# Designing a minibinder against ribosomal protein uL24

The target is the bacterial large ribosomal subunit protein uL24.

Target sequence: MNSMNIKKGDKVKVLSGKDKGKEGTVLRSFPQKQRVAVEKVNMIKKALRPTQQNPQGGISTMEAPIHVSNVMLVCPACKQATRVSKRVNDEGKKVRVCKKCGKDID

Starting binder sequence: GIIVTLEENEGEYMAEIEMPDGKAVFHLSNSLDEILLQIRDELRKKGVDYADEVAERLAREIKYNPMVKIVVN

Structure prediction before any mutation:
């Protein structure tokens, strides 16, 4: 099983590309391909299929997935983009630890 | 060849269709039927006559694997 340091709900900062410097919340994660969809990042236009609830269809925008190597977690405690380390807590579970402030993220 | 990848995680689907030149198209949906239609449409645009057969294989295999990759020649 592939694993990622970035989880759905994390705040991340984009490191490269047209969206470099943007921050957003991870909306969807795809561990097998190592990709995440980040709120308001990598927006593309998509034609909506007509449905019973939206019979006209139309055009919408959505967040296309980007590779996790292009993002960095923003620590919720110190609010800085950071790499993480792992440690085992008192309950025997691995948790992510902010390398800048040292606080647990999980 | 064209590489078609379908990944499912927590009821969300991502399709990636990568051309031999390295360009890729991505689609997201929370509906398996919708993502398969999008895959069919993309493959037909690229001239793949057996797009339906590829989609049907993806539909069967995604039930047992979180990611399915099919190479289309």
């Amino acid at each position: 099983m592939n694993s990622m340091n970035i989880k759905k709900g994390d705040k991340v900062k984009v490191l490269s590309g047209k969206d470099k410097g943007k921050e957003g919340t991870v909306l969807r994660s795809f561990p097998q391909k190592q990709r995440v969809a980040v709120e308001k990042v990598n927006m593309i236009k998509k034609a909506l299929r007509p449905t019973q609830q939206n019979p006209q269809g139309g055009i919408s925008t959505m967040e296309a997935p980007i590779h996790v190597s292009n993002v960095m977690l923003v620590c919720p405690a110190c609010k800085q983009a950071t790499r993480v380390s792992k440690r085992v807590n008192d309950e025997g579970k691995k948790v992510r630890v902010c390398k800048k402030c040292g606080k647990d993220i999980d | 060849g064209i590489i078609v990848t379908l990944e499912e995680n927590e009821g969300e689907y991502m399709a990636e269709i990568e051309m031999p030149d390295g360009k890729a198209v991505f689609h997201l949906s929370n509906s398996l039927d919708e993502i398969l239609l999008q895959i069919r449409d993309e493959l037909r645009k690229k001239g793949v006559d057996y797009a339906d057969e590829v989609a049907e294989r993806l539909a069967r295999e995604i039930k047992y694997n979180p990611m399915v990759k099919i190479v289309v020649n």

Every structure and binding outcome described here is a computed prediction, with no experimental measurement behind it.

## The binder's loops and second strand

The first design changes Ala24 to Pro in a binder loop and is predicted to improve binding. Neither residue makes lasting contact with the target, so the interface does not explain the gain, although proline may stiffen the loop in a useful shape. This design becomes the current lead.

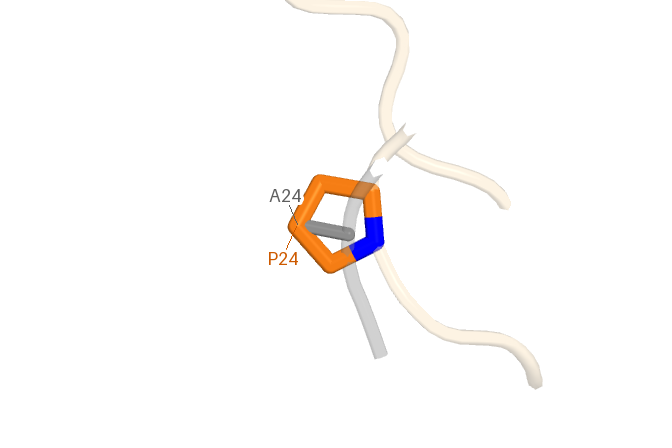
Binder Ala24 to Pro, with the old side chain in gray and the new in orange; target residues, blue in other close-ups, are too distant to appear. These views use one predicted model apiece and draw its polar contacts as dashes; the text counts only contacts that most of the models share.

Changing Glu12 to Asp in the second strand, together with Asn30 to Asp in a loop, is predicted to be helpful. Like the glutamate, Asp12 rests against target Arg28 and Phe30 and forms a salt bridge with Arg28, but it also pairs with target Lys8. Binder Asp30 only grazes Arg28. Elsewhere, binder Leu28 loses a backbone hydrogen bond to target Lys46, and binder Leu37 leaves target Arg49. The added charge pairing is a plausible source of the gain, but neither mutation is tested alone. Both are carried forward.

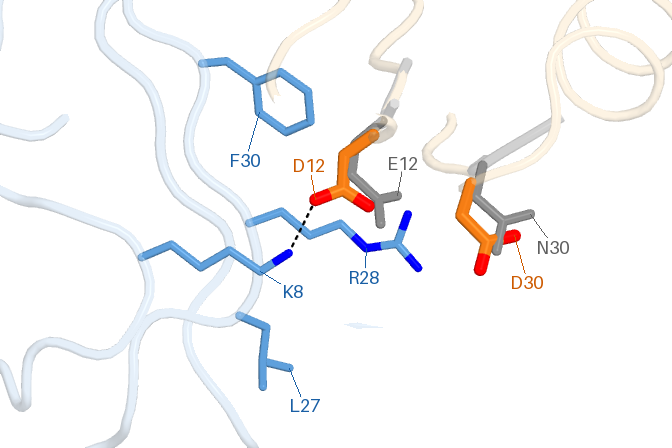
Binder Glu12 to Asp and Asn30 to Asp, with target Lys8, Leu27, Arg28 and Phe30.

When Asp12 returns to Glu and Glu16 changes to Lys on the same strand, the modelled interface deteriorates severely, and no reliable binding pose emerges. In the current lead, Glu16 forms a salt bridge with target Lys33, so a lysine here would bring like charges together. The reversion may also give up the pairing with target Lys8, and the two effects cannot be separated.

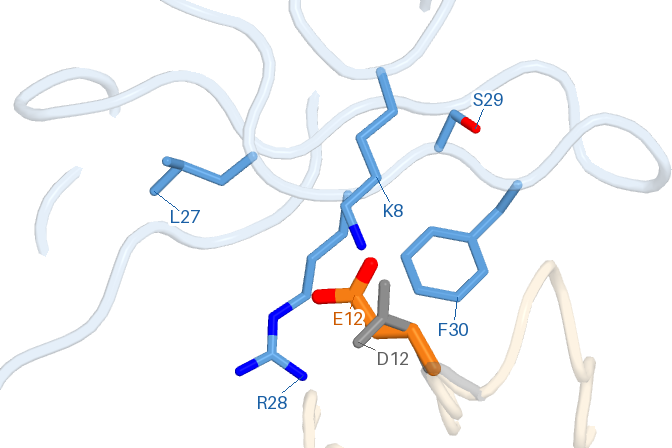
Binder Asp12 to Glu, overlaid on the earlier pose beside target Lys8, Arg28 and Phe30.

Mutating Asp12 to Tyr is predicted to impair binding greatly. The tyrosine still lies against target Arg28, but the salt bridges to Lys8 and Arg28 disappear, as does the contact with target Phe30. Binder Leu28 regains its backbone bond to target Lys46 while losing touch with Arg28. A bulky neutral ring appears to be a poor substitute for a compact acid between these basic side chains, and Asp12 stays.

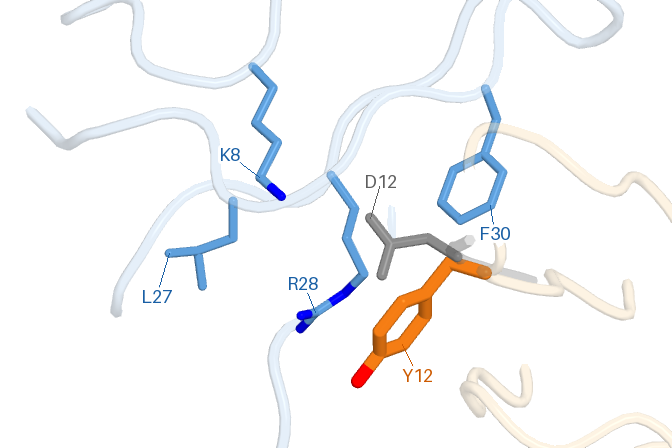
Binder Asp12 to Tyr, with target Lys8, Leu27, Arg28 and Phe30.

At the neighbouring position, Tyr13 to Asn is predicted to be very harmful. The variant cannot be placed on the target with confidence, even though Tyr13 only brushes target Phe30. So slight a contact hardly accounts for the result. Because side chains alternate between the faces of a strand, the tyrosine may instead support the binder's own fold from behind the binding surface.

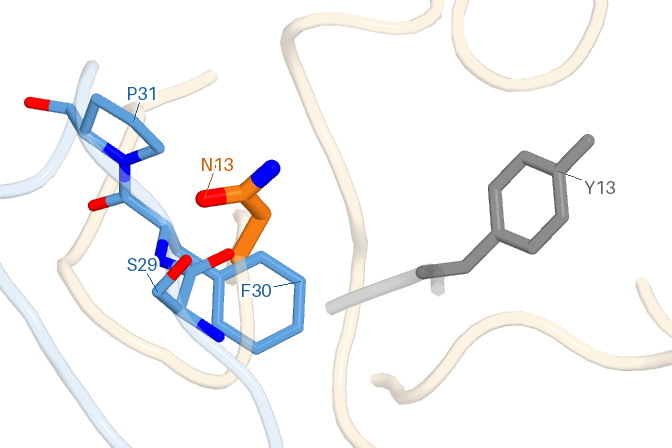
Binder Tyr13 to Asn, superimposed on the earlier pose near target Ser29, Phe30 and Pro31.

## Around target Ser29 to Lys33, and the binder's helices

Replacing Met67 with Gly in the binder's fourth strand is predicted to impair binding. Methionine lies along target Gln32 and Lys33, whereas glycine scarcely reaches Gln32. Binder Pro66 also loses its contact with Gln32, and binder Leu28 its contact with target Arg28. Removing the side chain probably costs useful packing, and glycine may loosen the strand as well.

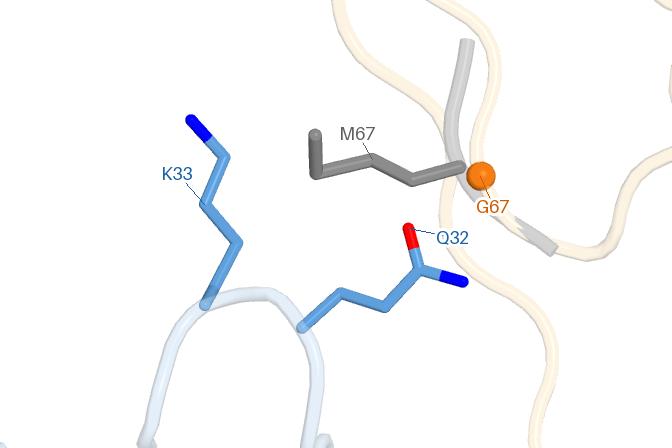
Binder Met67 to Gly, beside target Gln32 and Lys33.

The next design combines Asn9 to Gly in the first strand with Asp12 to Glu, and is predicted to be strongly harmful. It yields no dependable pose. In the current lead, Asn9 hydrogen-bonds to target Ser29, including its backbone, and sits against target Pro31. Glycine has no side chain with which to do this, but the accompanying reversion at position 12 may share the blame.

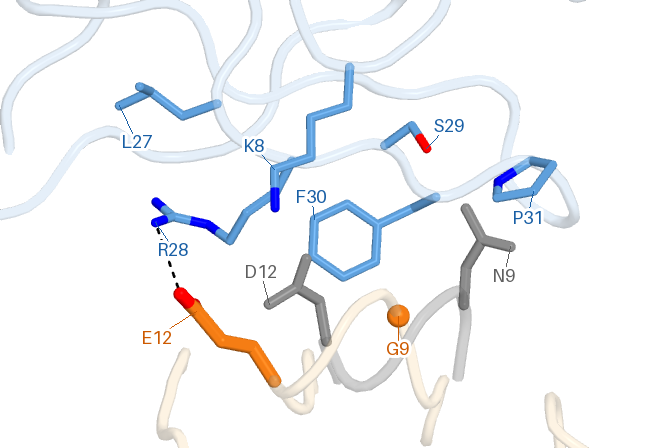
Binder Asn9 to Gly and Asp12 to Glu, with target Lys8, Arg28, Ser29, Phe30 and Pro31.

With Glu7 to Val in the first strand and Glu16 to Ile in the second, the modelled interface deteriorates sharply. Glu7 lies across target Phe30, Pro31 and Gln32 and hydrogen-bonds to the backbone of Gln32 and Lys33. Valine keeps only the packing against Phe30 and Gln32, while Ile16 touches target Lys33 without the former salt bridge. Binder Met14, Pro66 and Met67 all lose contacts, and binder Lys69 comes close to the like-charged Lys33. A new backbone bond from binder Glu8 to target Gln32 apparently cannot offset these changes.

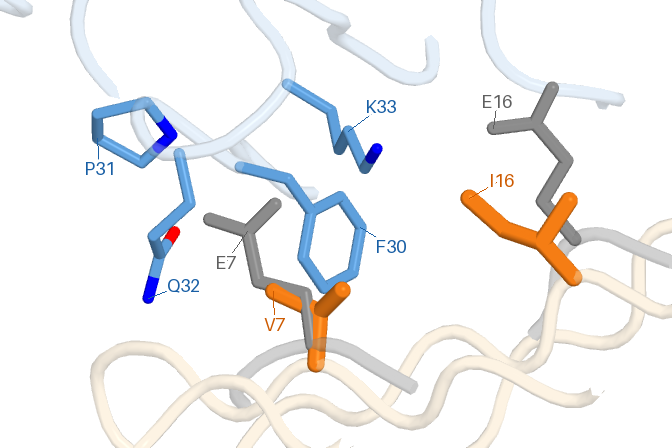
Binder Glu7 to Val and Glu16 to Ile, with target Phe30, Pro31, Gln32 and Lys33.

In the binder's second helix, Glu56 to Arg is predicted to be harmless, though without benefit. Neither side chain engages the target steadily, which probably explains why the charge reversal is tolerated. Binder Arg40 comes near target Arg49 with no evident penalty. The current lead keeps Glu56.

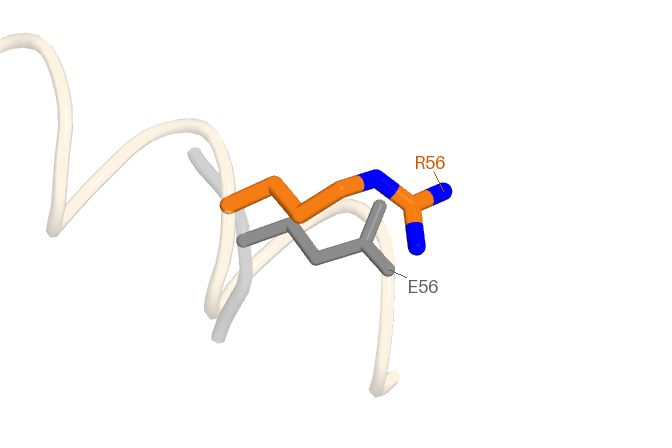
Binder Glu56 to Arg, with no target residue near enough to show.

Changing Glu7 to Leu on its own is predicted to impair binding severely. Leucine makes contact with target Phe30, Gln32 and Lys33, but its side chain cannot accept hydrogen bonds from their backbone. Binder Glu8 again gains a backbone bond to Gln32, while binder Met14 and Pro66 part from target Arg35 and Gln32, respectively. Since Glu16 is intact here, replacing Glu7 is enough for a large loss, which suggests that packing alone does not satisfy this target loop.

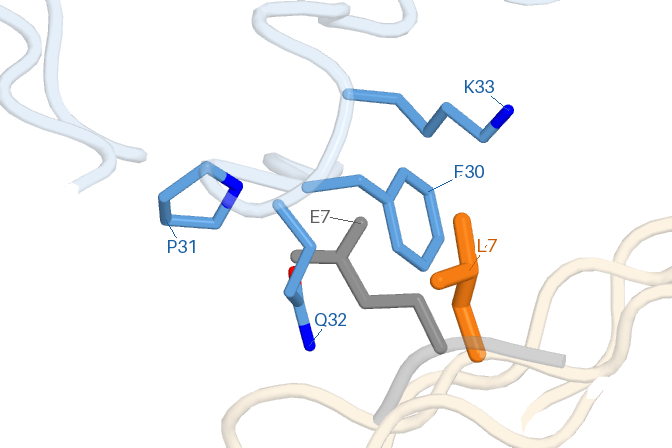
Binder Glu7 to Leu, facing target Phe30, Pro31, Gln32 and Lys33.

The modelled interface is about as good as before when Gln38 changes to Trp in the first helix. Glutamine hydrogen-bonds to target Lys46, which tryptophan only skims. Binder Phe26 trades its contact with target Arg35 for packing against target Ile44 and a backbone bond to Lys46. Binder Glu16 gains a salt bridge to Arg35, and binder Glu7 loses contact with target Pro31. These shifts seem to cancel, and the mutation is not kept.

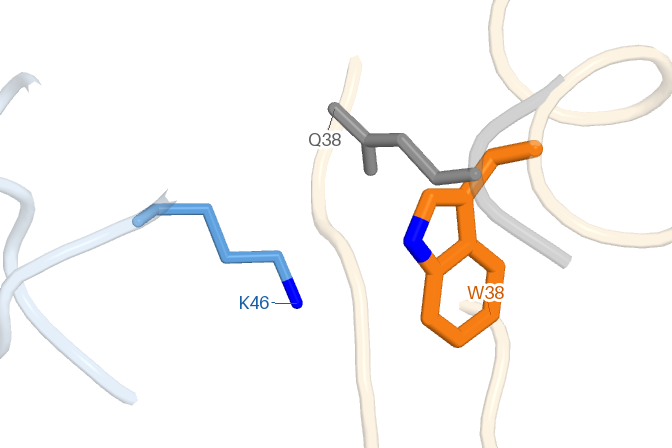
Binder Gln38 to Trp, next to target Lys46.

Back in the first strand, Glu7 to Tyr is predicted to be highly harmful, leaving no trustworthy model of the complex. Tyrosine can form hydrogen bonds, but its large ring presumably cannot present a hydroxyl where the carboxylate meets the backbone of target Gln32 and Lys33. Along with valine and leucine, it points to a need for a well-placed hydrogen-bond acceptor.

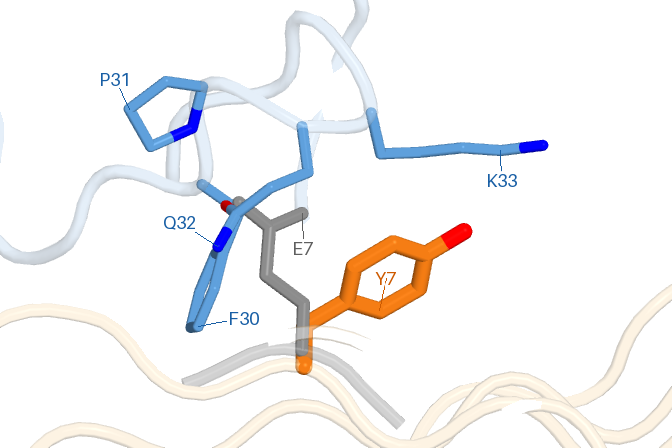
Binder Glu7 to Tyr, with target Phe30, Pro31, Gln32 and Lys33.

## Around target Lys46 and Arg49, and the binder's periphery

Mutating Gln38 to Asp is predicted to improve binding. The neutral hydrogen bond to target Lys46 gives way to salt bridges with both Lys46 and Arg49. Along the same binder helix, Glu34 gains a salt bridge to Arg49 and Leu37 settles against it again. With binder Asp41 already paired to that arginine, the helix now offers an acidic face that appears well matched to this basic patch. This design becomes the current lead.

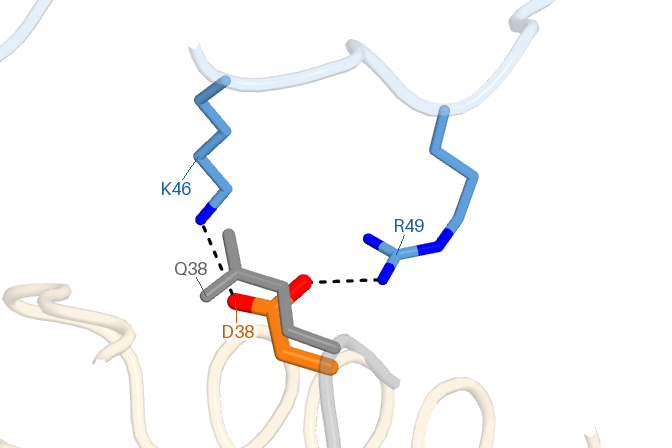
Binder Gln38 to Asp, with target Lys46 and Arg49.

Farther along the helix, Arg44 to Leu is predicted to make no real difference. Neither residue holds a contact with the target, so removing a positive charge seems to achieve little when it lies outside the interface. Arg44 is retained.

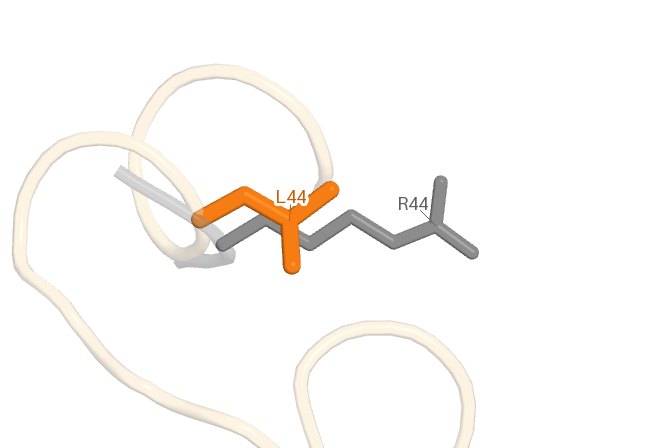
Binder Arg44 to Leu, with no target residue within drawing range.

A design with Ser29 changed to Glu in the binder's third strand is predicted to bind about as well as the current lead. The backbone hydrogen bond to target Arg28 persists, and glutamate adds a salt bridge to target Lys46. That lysine already pairs with binder Asp38, which may be why a further acid adds little. The mutation is not adopted.

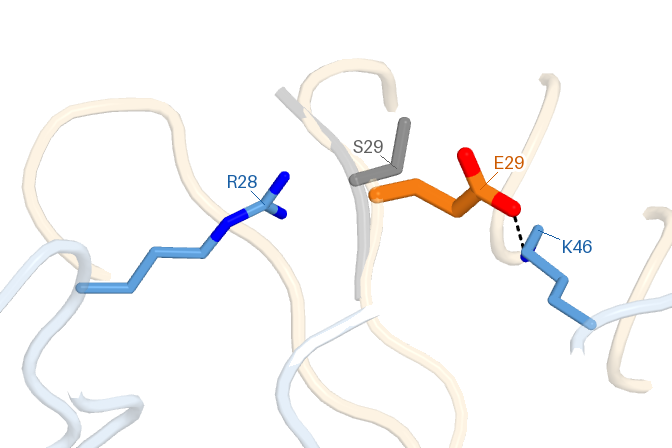
Binder Ser29 to Glu, with target Arg28 and Lys46.

Val71 to Ile, in the fourth strand, is predicted to be harmless. Both are branched hydrophobic residues that suit a strand, and neither makes a persistent contact with the target. With nothing gained, the current lead keeps valine.

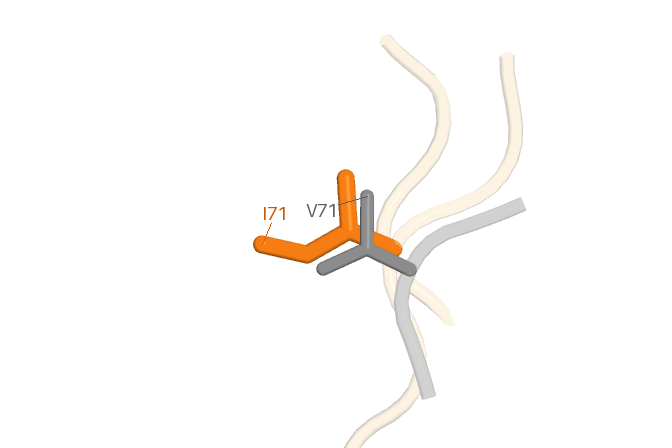
Binder Val71 to Ile, with no target residue close enough to appear.

## The binder's sheet opposite target Arg28 and Phe30

Combining Asp12 to Tyr with Leu37 to Asp in the first helix is predicted to impair binding. Tyr12 rests against target Arg28 and Phe30 but lacks the salt bridges to Lys8 and Arg28. Asp37 keeps leucine's contact with target Arg49 and adds a backbone hydrogen bond, while binder Glu34 loses its salt bridge there. The earlier result for Tyr12 makes it the likely cause. The loss is milder this time, but the current lead has changed since, so Asp37 cannot be credited.

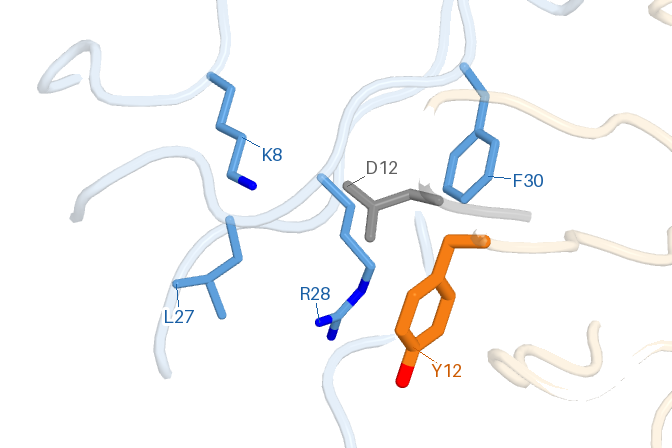
Binder Asp12 to Tyr, shown among target Lys8, Leu27, Arg28 and Phe30.

When Tyr13 changes to Asp, the modelled interface deteriorates drastically, and no convincing pose is found. As with asparagine, losing a glancing contact with target Phe30 is an insufficient explanation. Both small polar replacements fit the idea that the aromatic ring helps hold the binder's sheet in shape.

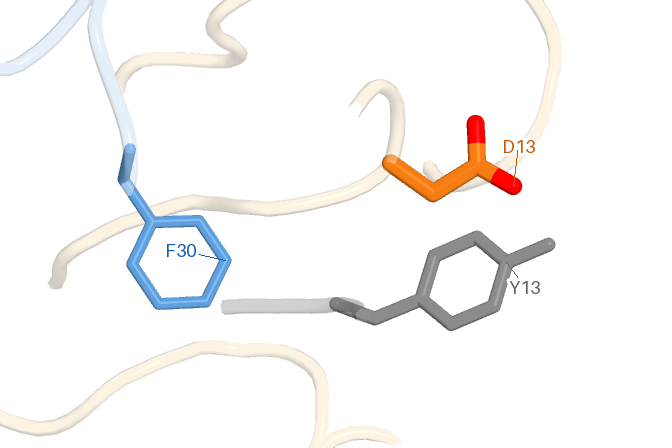
Binder Tyr13 to Asp, overlaid on the earlier pose beside target Phe30.

Replacing Leu28 with Trp in the third strand is predicted to be very harmful. Leucine nestles among target Arg28, Phe30, Met62 and Pro65. Tryptophan instead meets target Ile44, Glu63, Ala64 and Pro65, with a backbone bond to Lys46. Binder Asp12 loses its salt bridge to target Arg28, and binder Phe26 its contact with Pro65. The indole is probably too large for the leucine's site and disturbs the neighbouring interactions, and the mutation is discarded.

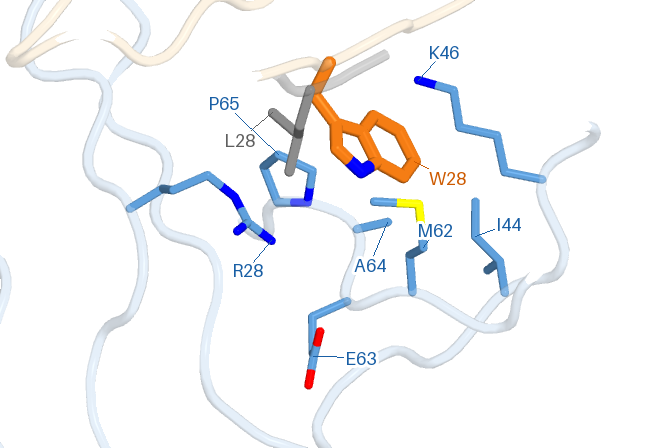
Binder Leu28 to Trp, with target Arg28, Ile44, Lys46, Met62, Glu63, Ala64 and Pro65.

## The interface as a whole

The best design carries Glu12 to Asp, Ala24 to Pro, Asn30 to Asp and Gln38 to Asp. It is predicted to bind far better than the starting design, and its interface is modelled with confidence.

Final binder sequence: GIIVTLEENEGDYMAEIEMPDGKPVFHLSDSLDEILLDIRDELRKKGVDYADEVAERLAREIKYNPMVKIVVN

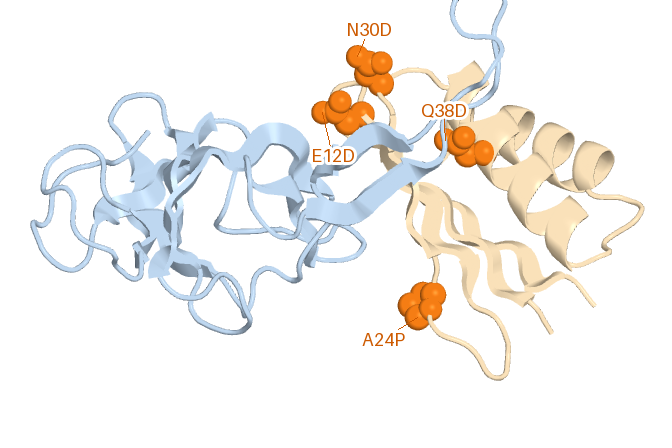
The final complex, with the target in pale blue, the binder in pale orange and the side chains that differ from the start as orange spheres.

The predictions favor a hydrophobic centre bordered by precisely placed polar and acidic groups. At the centre, binder Met14, Phe26 and Leu28 cover the surface around target Phe30, Arg35, Met62 and Pro65, with a moderately sized side chain preferred at position 28. Binder Met67 adds packing against target Gln32 and Lys33, whose backbone is best served by glutamate at binder position 7. The hydrogen bonds from binder Asn9 to target Ser29 and the salt bridge from binder Glu16 to target Lys33 also look worth keeping, although neither position is mutated alone.

Short acids are favored where basic target residues sit together: binder Asp12 for target Lys8 and Arg28, and binder Asp38 for target Lys46 and Arg49, with Glu34 and Asp41 on the same helix also engaging Arg49. Binder Tyr13 and Pro24 are favored too, perhaps because they support the fold.

The predictions argue against hydrophobic or aromatic replacements for the acids at binder positions 7 and 12, a bulky ring at 28, small polar residues at 13 and glycine at 67. A new contact is no guarantee of progress either: glutamate at 29 brings no predicted gain, and neither do the mutations away from the interface at 44, 56 and 71.